# Fitting a minibinder to a helix-turn-helix protein

How can a binder cover a long, oily stripe while satisfying the charged groups along its edges? That is the problem posed by this site on the helix-turn-helix type 11 domain-containing protein. All structures and outcomes here are model predictions, and experiments might show otherwise.

Target sequence: MFYIDSVVSEEILLKILEEISKIRQLVEILAIDALKRDLEKVATTNERKKIWALCNGSLSTEEIAKKVNVTTRAVQIFVKELQKLDLIEFERRGYPKRKVDYVPPEWRSSLG

Starting minibinder, 67 residues: NIAEKLLEKIREEFEEIEEFLEIILAFILRKLLSSKKERERYLRDFRIWFQKNMEKIMKELEELVKQ

Backbone model:
Amino acid sequence: MFYIDSVVSEEILLKILEEISKIRQLVEILAIDALKRDLEKVATTNERKKIWALCNGSLSTEEIAKKVNVTTRAVQIFVKELQKLDLIEFERRGYPKRKVDYVPPEWRSSLG
Amino acid sequence: NIAEKLLEKIREEFEEIEEFLEIILAFILRKLLSSKKERERYLRDFRIWFQKNMEKIMKELEELVKQ
């Protein structure tokens, strides 16, 4: 139901925004749950959780390995597993970036 | 203006919905299709379809404000 009056138009837009935001929140919950299920299959150690948190596209696999105190090969193996799940992308070779910018909060606290 | 700011926020919410729906769709497609190339095709087609329909909706909302 649409009205021509500008005040009524703004009220309609506000209601549309409110309902879309509710939908977005629900879809977000489902998407995060799906992501967590995939991550938990491969991020089975605290070290792997730290690696995931550091895959922001700004750190090489070697730099990540140093920060987590693991071998570069261990990072590369995990990143390959994440690629198979379509969770990692590379804008620059050797610099893994999470396709979804989400890190479980408890995984961030293990970094610090 | 208020109406323009509301339209921008609606567009931002749609963009976030699309991103989250791609995550869900990718999760489902990994269980249904073994071919990564085919899964990427479905995701790309979904994004194109969503963007096209989102722009159509946004145009209709802009017309509402002009009236």

The binder's first helix lies along the target from E10 to D38, and the end of its second helix meets target I12 and L13. Each candidate is made from, and compared with, the best design so far, called the reference. Substitutions are always in the binder.

## 1. F27H

Problem: What happens when F27H puts a polar ring in place of an oily one in helix 1?

Solution: Computed binding goes up, and this candidate becomes the reference. F27 rests against target A34, R37 and D38. Histidine gives up R37 but adds a hydrogen bond to D38, which plausibly suits the carboxylate better. Binder K36 and R39 also gain hydrogen bonds to the target backbone, and binder K31 no longer sits near the like charge of target K41, so the benefit may not be purely local.

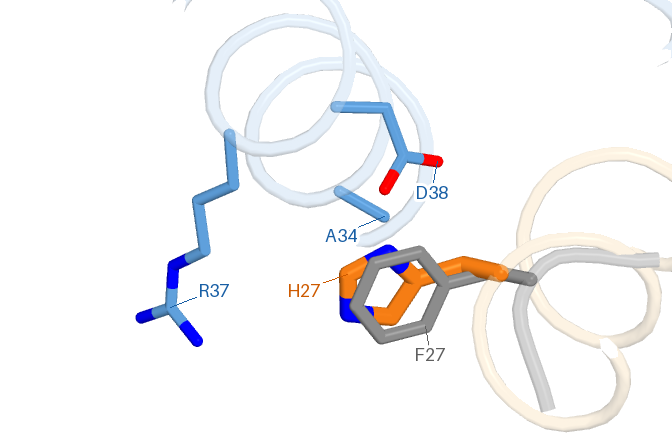
F27H, with the old side chain gray, the new one orange, and target A34, R37 and D38 blue. In every panel, a dashed line is a polar contact in that particular model; the discussion ignores those that don't recur across predictions.

## 2. I10G

Problem: How does the design respond when I10G removes a side chain from helix 1?

Solution: It scores far below the reference. I10 nestles among target L13, I16 and L17, whereas the glycine variant cannot be placed reliably. Lost hydrophobic packing and a more flexible helix are both possible causes.

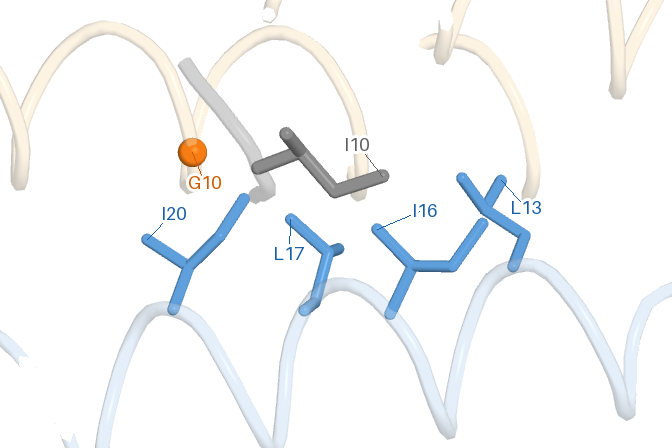
I10G beside target L13, I16, L17 and I20.

## 3. L64F

Problem: Does L64F, an aromatic ring near the end of helix 2, make a difference?

Solution: Computed binding is about unchanged, and the reference stays. Leucine only grazes target I12, while phenylalanine lies against S9 and I12. The added contact brings no evident benefit.

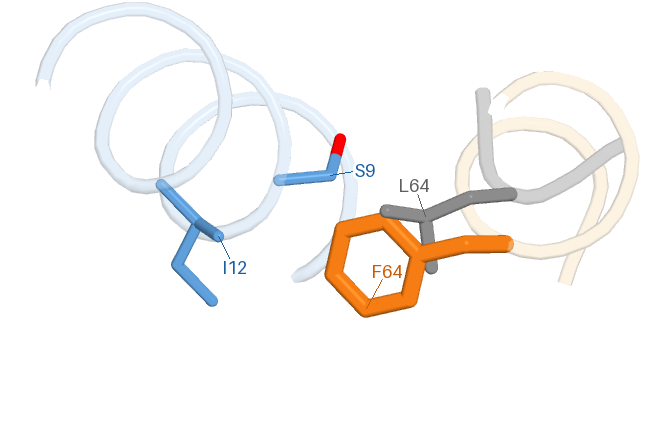
L64F with target S9 and I12.

## 4. L64V

Problem: What about a smaller side chain there, L64V?

Solution: The candidate scores about level with the reference and is not kept. Valine trades a faint contact with target I12 for one with S9, and binder K36 settles against target D86. Position 64 seems to contribute little.

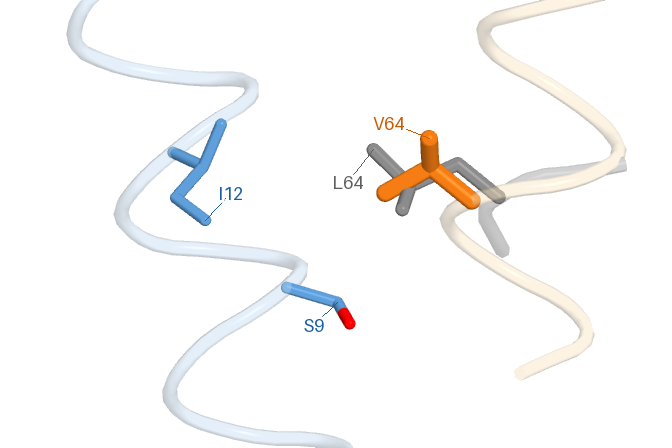
L64V near target S9 and I12.

## 5. K36Q

Problem: What follows when K36Q removes a positive charge from helix 2?

Solution: Predicted binding is much the same, so lysine remains. Its hydrogen bond to the target Q83 backbone gives way to a light touch of glutamine on K84, and binder R39 loses its bond to the target K84 backbone. These bonds appear dispensable in this setting.

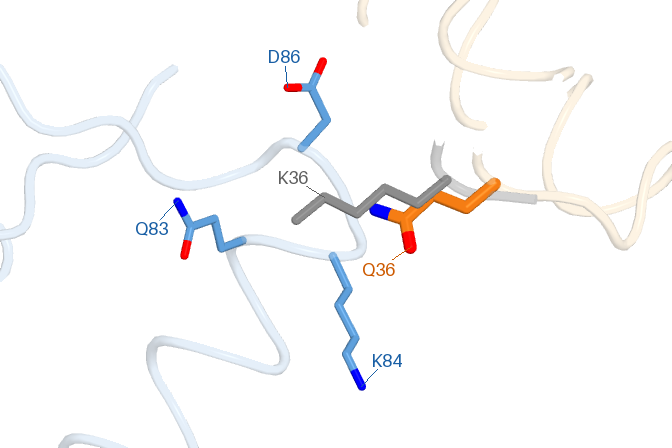
K36Q alongside target Q83, K84 and D86.

## 6. I10Y

Problem: How does I10Y, with its large, hydroxyl-bearing ring, fare in helix 1?

Solution: It is a far poorer predicted binder. Isoleucine fits against target L13, I16 and L17, but no dependable bound arrangement emerges for tyrosine. Its bulk and polar tip may be hard to accommodate in this oily patch.

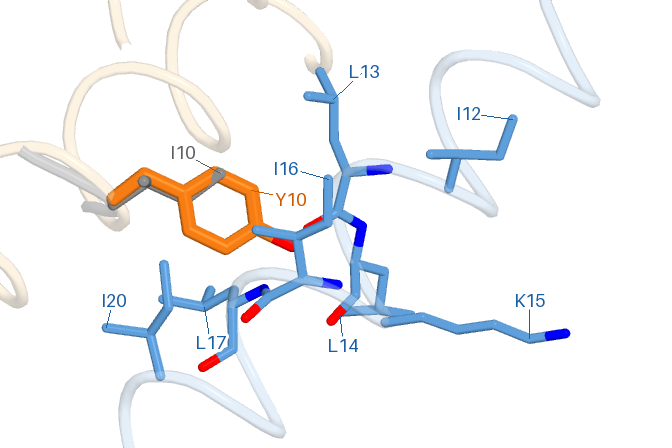
I10Y laid onto the reference's pose, with target residues including L13, I16, L17 and I20.

## 7. A3E

Problem: What does A3E do by adding an acid near the start of helix 1?

Solution: Computed binding holds roughly steady, and the substitution is set aside. Alanine brushes target E10 and L13, while glutamate hydrogen-bonds to S9 and leans on L13. Binder K36 and R39 lose their bonds to the target backbone. A new hydrogen bond need not mean a net gain.

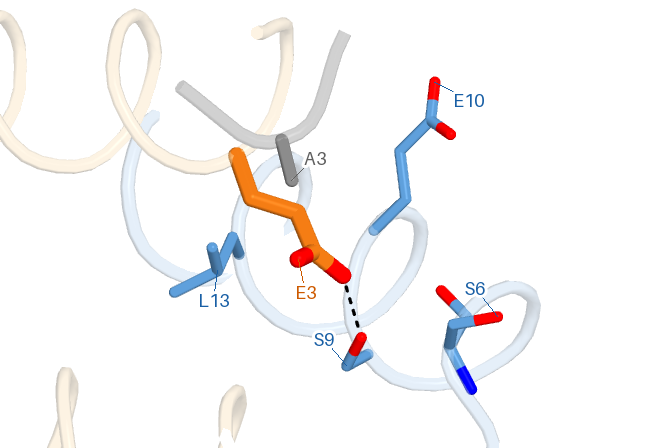
A3E with target S6, S9, E10 and L13.

## 8. E40Q

Problem: What comes of E40Q, which turns an acid in helix 2 into an amide?

Solution: The candidate scores above the reference and replaces it, carrying F27H+E40Q forward. E40 has no lasting target contact, but Q40 lies against target D86 and hydrogen-bonds to it. Binder R30 also gains contact with target L87. A likely explanation is that the amide can donate a hydrogen bond to an aspartate that would repel glutamate.

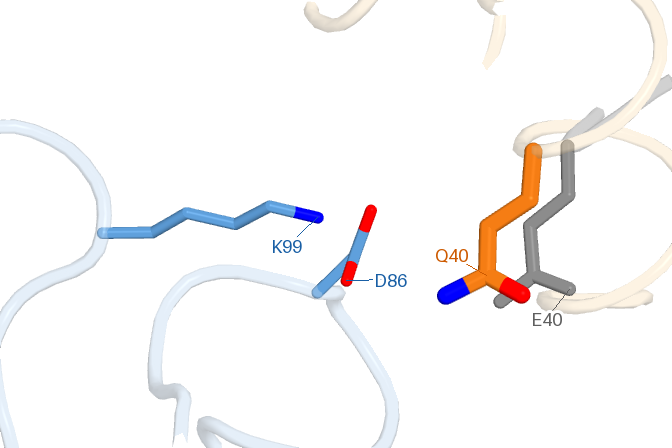
E40Q beside target D86 and K99.

## 9. K9Q

Problem: Does neutralizing a helix 1 lysine with K9Q matter?

Solution: The two designs are about equal by the score, and K9 stays. Both side chains rest on target L17, a contact that presumably uses their methylene groups and needs no charge.

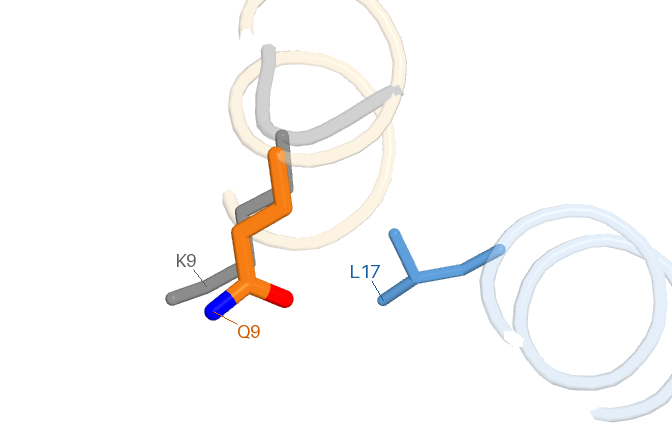
K9Q next to target L17.

## 10. E19K

Problem: What is the effect of reversing a charge in helix 1 with E19K?

Solution: Computed binding goes down. E19 has no regular partner, whereas lysine forms a salt bridge with target E89. Binder E22 also pairs with target K99, and binder F20 and H27 add packing. However, binder E16 loses its salt bridge to target R24, and binder R30 and K36 lose links to target L87 and Q83. The losses may outweigh the gains.

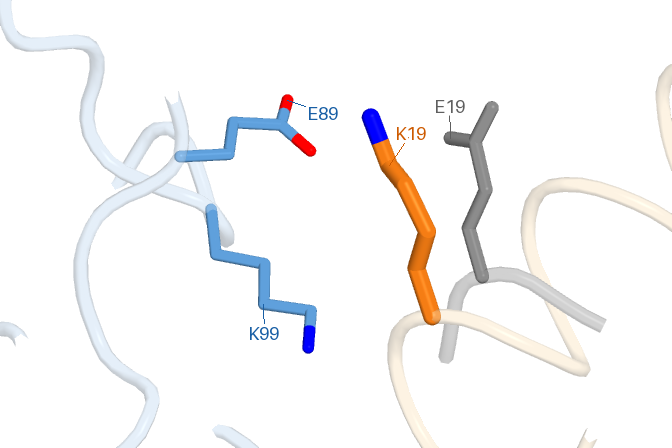
E19K with target E89 and K99.

## 11. I23V

Problem: What results when I23V trims one carbon from a helix 1 side chain?

Solution: The candidate is far inferior by the score. Both residues contact target A31 and V100, so the local contacts do not explain the drop. Binder R30 loses target L87, and binder K36 and R39 lose their bonds to the target backbone, perhaps reflecting a shift in how the binder sits.

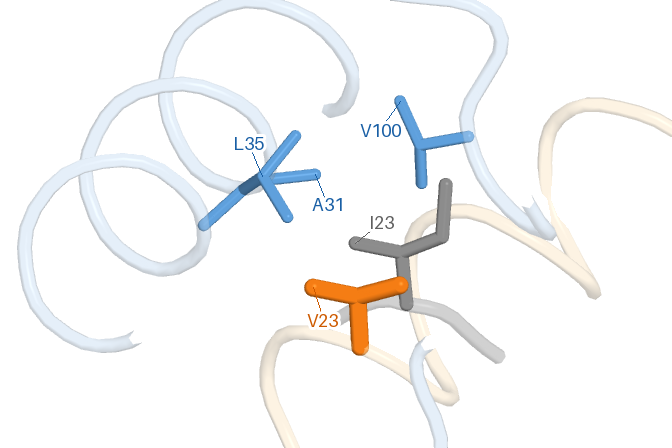
I23V among target A31, L35 and V100.

## 12. F20M

Problem: How does F20M, a flexible chain in place of a ring in helix 1, compare?

Solution: Computed binding goes down sharply, although methionine reaches the same target residues: R24, V27, E28 and A31. Binder R30 exchanges contact with target L87 for a salt bridge to D86, while binder K36 and R39 lose their bonds to the target backbone. The broad, rigid ring may cover this surface better.

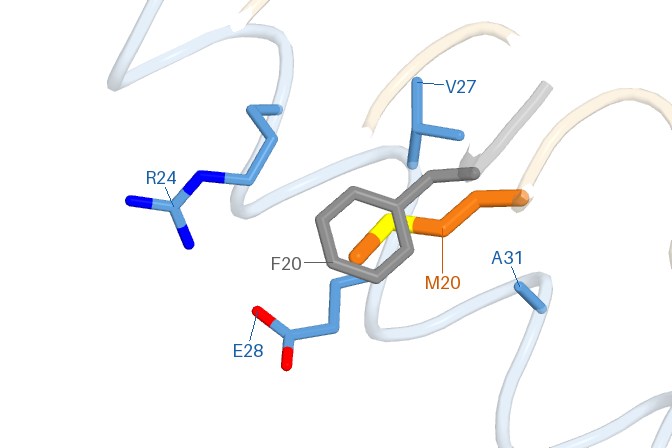
F20M against target R24, V27, E28 and A31.

## 13. R39I

Problem: What happens when R39I makes a charged position in helix 2 hydrophobic?

Solution: The result is a poorer predicted binder. Arginine hydrogen-bonds to the target K84 backbone, while isoleucine finds no steady partner. That bond also disappears with K36Q and A3E at no clear cost, so the accompanying loss of packing by binder R30 and Q40, on target L87 and D86, may matter more.

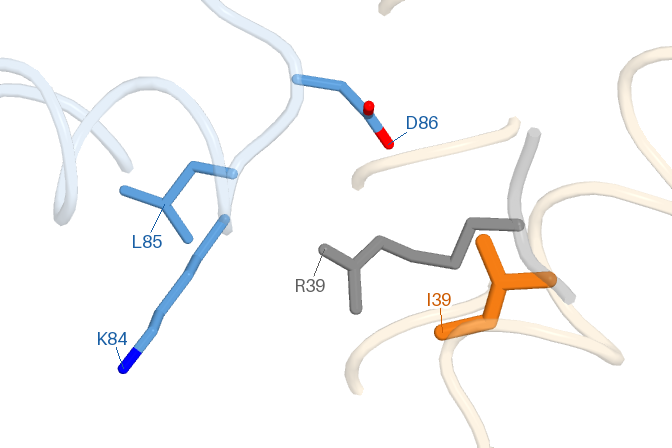
R39I near target K84, L85 and D86.

## 14. H27R

Problem: How does a long, positive side chain in helix 1 perform in H27R?

Solution: It scores below the reference. Histidine hydrogen-bonds to target D38 and the A34 backbone. Arginine makes a salt bridge with D38 and bonds to the backbone of target L85 and D86, but binder R30 loses its links to D38, L87 and the L85 backbone. The arginines seem to compete for partners.

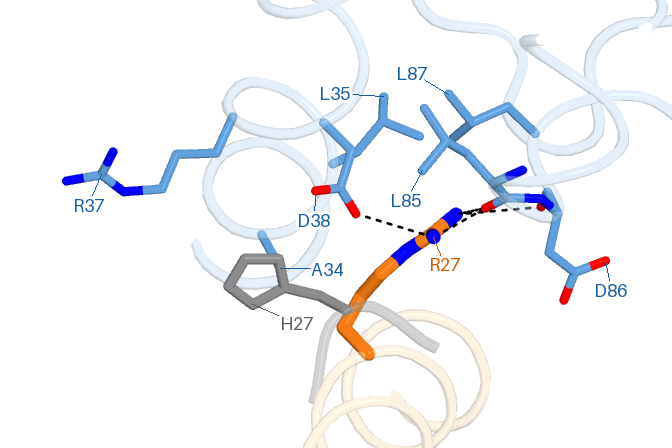
H27R with target residues including A34, D38, L85, D86 and L87.

## 15. Q40N

Problem: Does the length of an amide in helix 2 matter, as in Q40N?

Solution: Yes, the candidate is inferior by the score. Glutamine packs against target D86 and hydrogen-bonds to it, whereas asparagine only skims it. The shorter chain apparently lacks the reach.

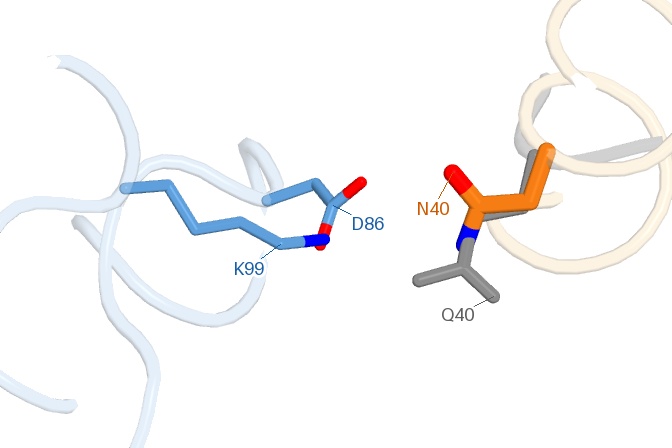
Q40N beside target D86 and K99.

## 16. F20V

Problem: What does F20V do by placing a small, branched residue in helix 1?

Solution: It gives a much poorer predicted binder. Valine keeps target V27 and E28 but loses the ring's contacts with R24 and A31. Binder E16 also ends up near the like charge of target E28. As with methionine, the ring's coverage seems hard to replace.

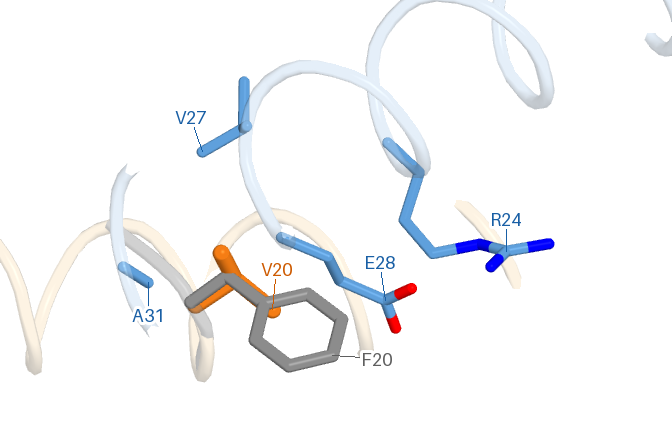
F20V with target R24, V27, E28 and A31.

## 17. I10F

Problem: How does I10F, a ring without a hydroxyl, fare in helix 1?

Solution: Computed binding goes down, though less than with tyrosine. Contact shifts from target L13, I16 and L17 to I16, L17 and I20, and binder L7 and V65 also lose target L13. The ring may be too bulky to let its neighbours settle.

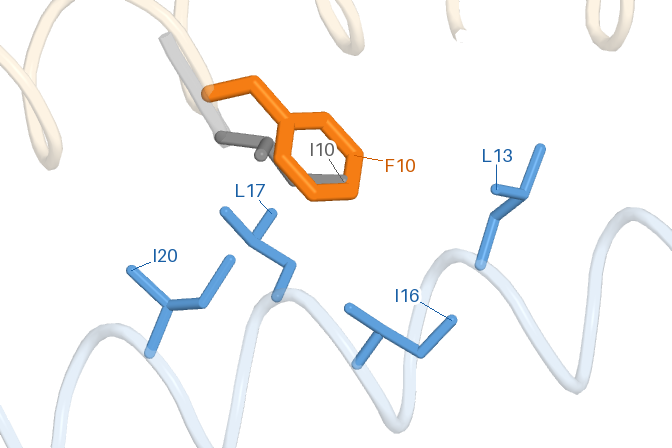
I10F among target L13, I16, L17 and I20.

## 18. E13A

Problem: What follows when E13A cuts a helix 1 acid back to a methyl group?

Solution: The candidate scores below the reference. Glutamate lies along target I20 and S21 and forms a salt bridge with R24, while alanine scarcely reaches I20 and R24. Binder Q40 also loses packing against target D86. Both charge and length probably contribute.

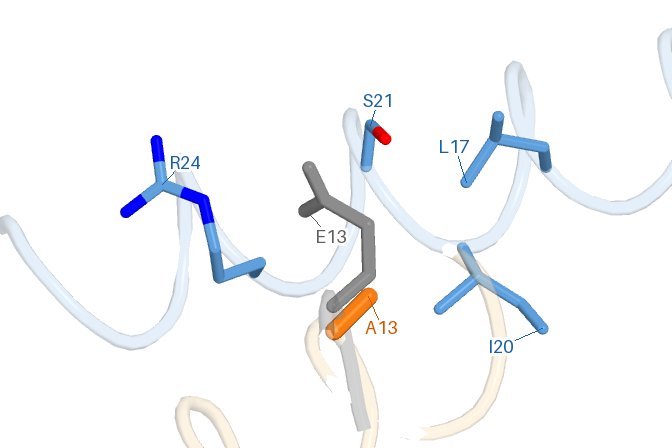
E13A near target L17, I20, S21 and R24.

## 19. L6H

Problem: What does L6H do by introducing a polar ring early in helix 1?

Solution: It is inferior by the score. Histidine retains leucine's contacts with target L13 and L14 and adds E10, but may suit those oily leucines less well. Farther away, binder Q40 loses both its hydrogen bond and its packing with target D86.

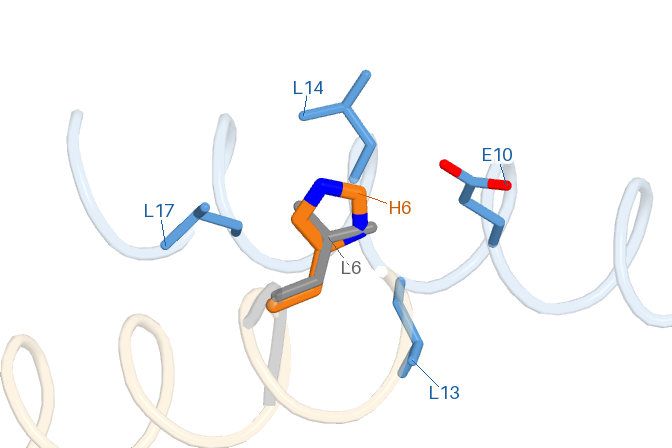
L6H with target E10, L13, L14 and L17.

## The resulting design

The best design is F27H+E40Q, which scores far above the start and has a confidently predicted interface.

Final sequence: NIAEKLLEKIREEFEEIEEFLEIILAHILRKLLSSKKERQRYLRDFRIWFQKNMEKIMKELEELVKQ

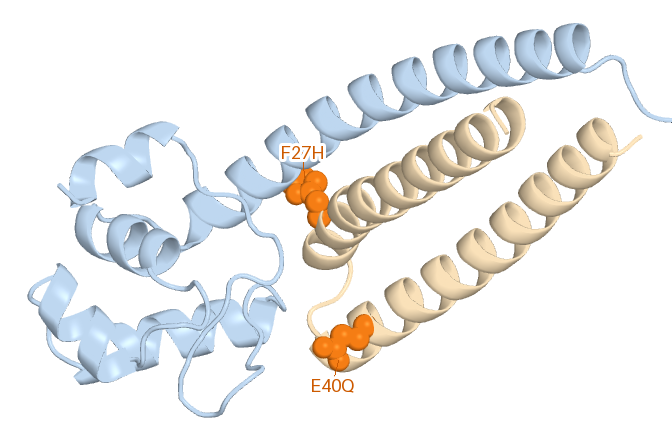
The whole final complex, with the target pale blue, the binder pale orange, and binder H27 and Q40 as orange spheres.

## What this target wants

The predictions favor a closely fitted hydrophobic face on binder helix 1: I10 against target L13, I16 and L17; F20 across target R24, V27, E28 and A31; and I23 against target A31 and V100. Every replacement tried at these positions lowers computed binding, even conservative ones. Leucine is also preferred to histidine at binder position 6.

Around that face, the predictions favor polar groups of suitable reach: binder E13 for target R24, binder H27 alongside R30 for target D38, and binder Q40 for target D86. Arginine is preferred to isoleucine at binder position 39, while positions 3, 9, 36 and 64 tolerate the substitutions tried without gaining from them.

The changes to avoid, by these predictions, are resizing the central hydrophobic residues, shortening the side chains that reach target R24 and D86, and adding salt bridges at the expense of existing ones.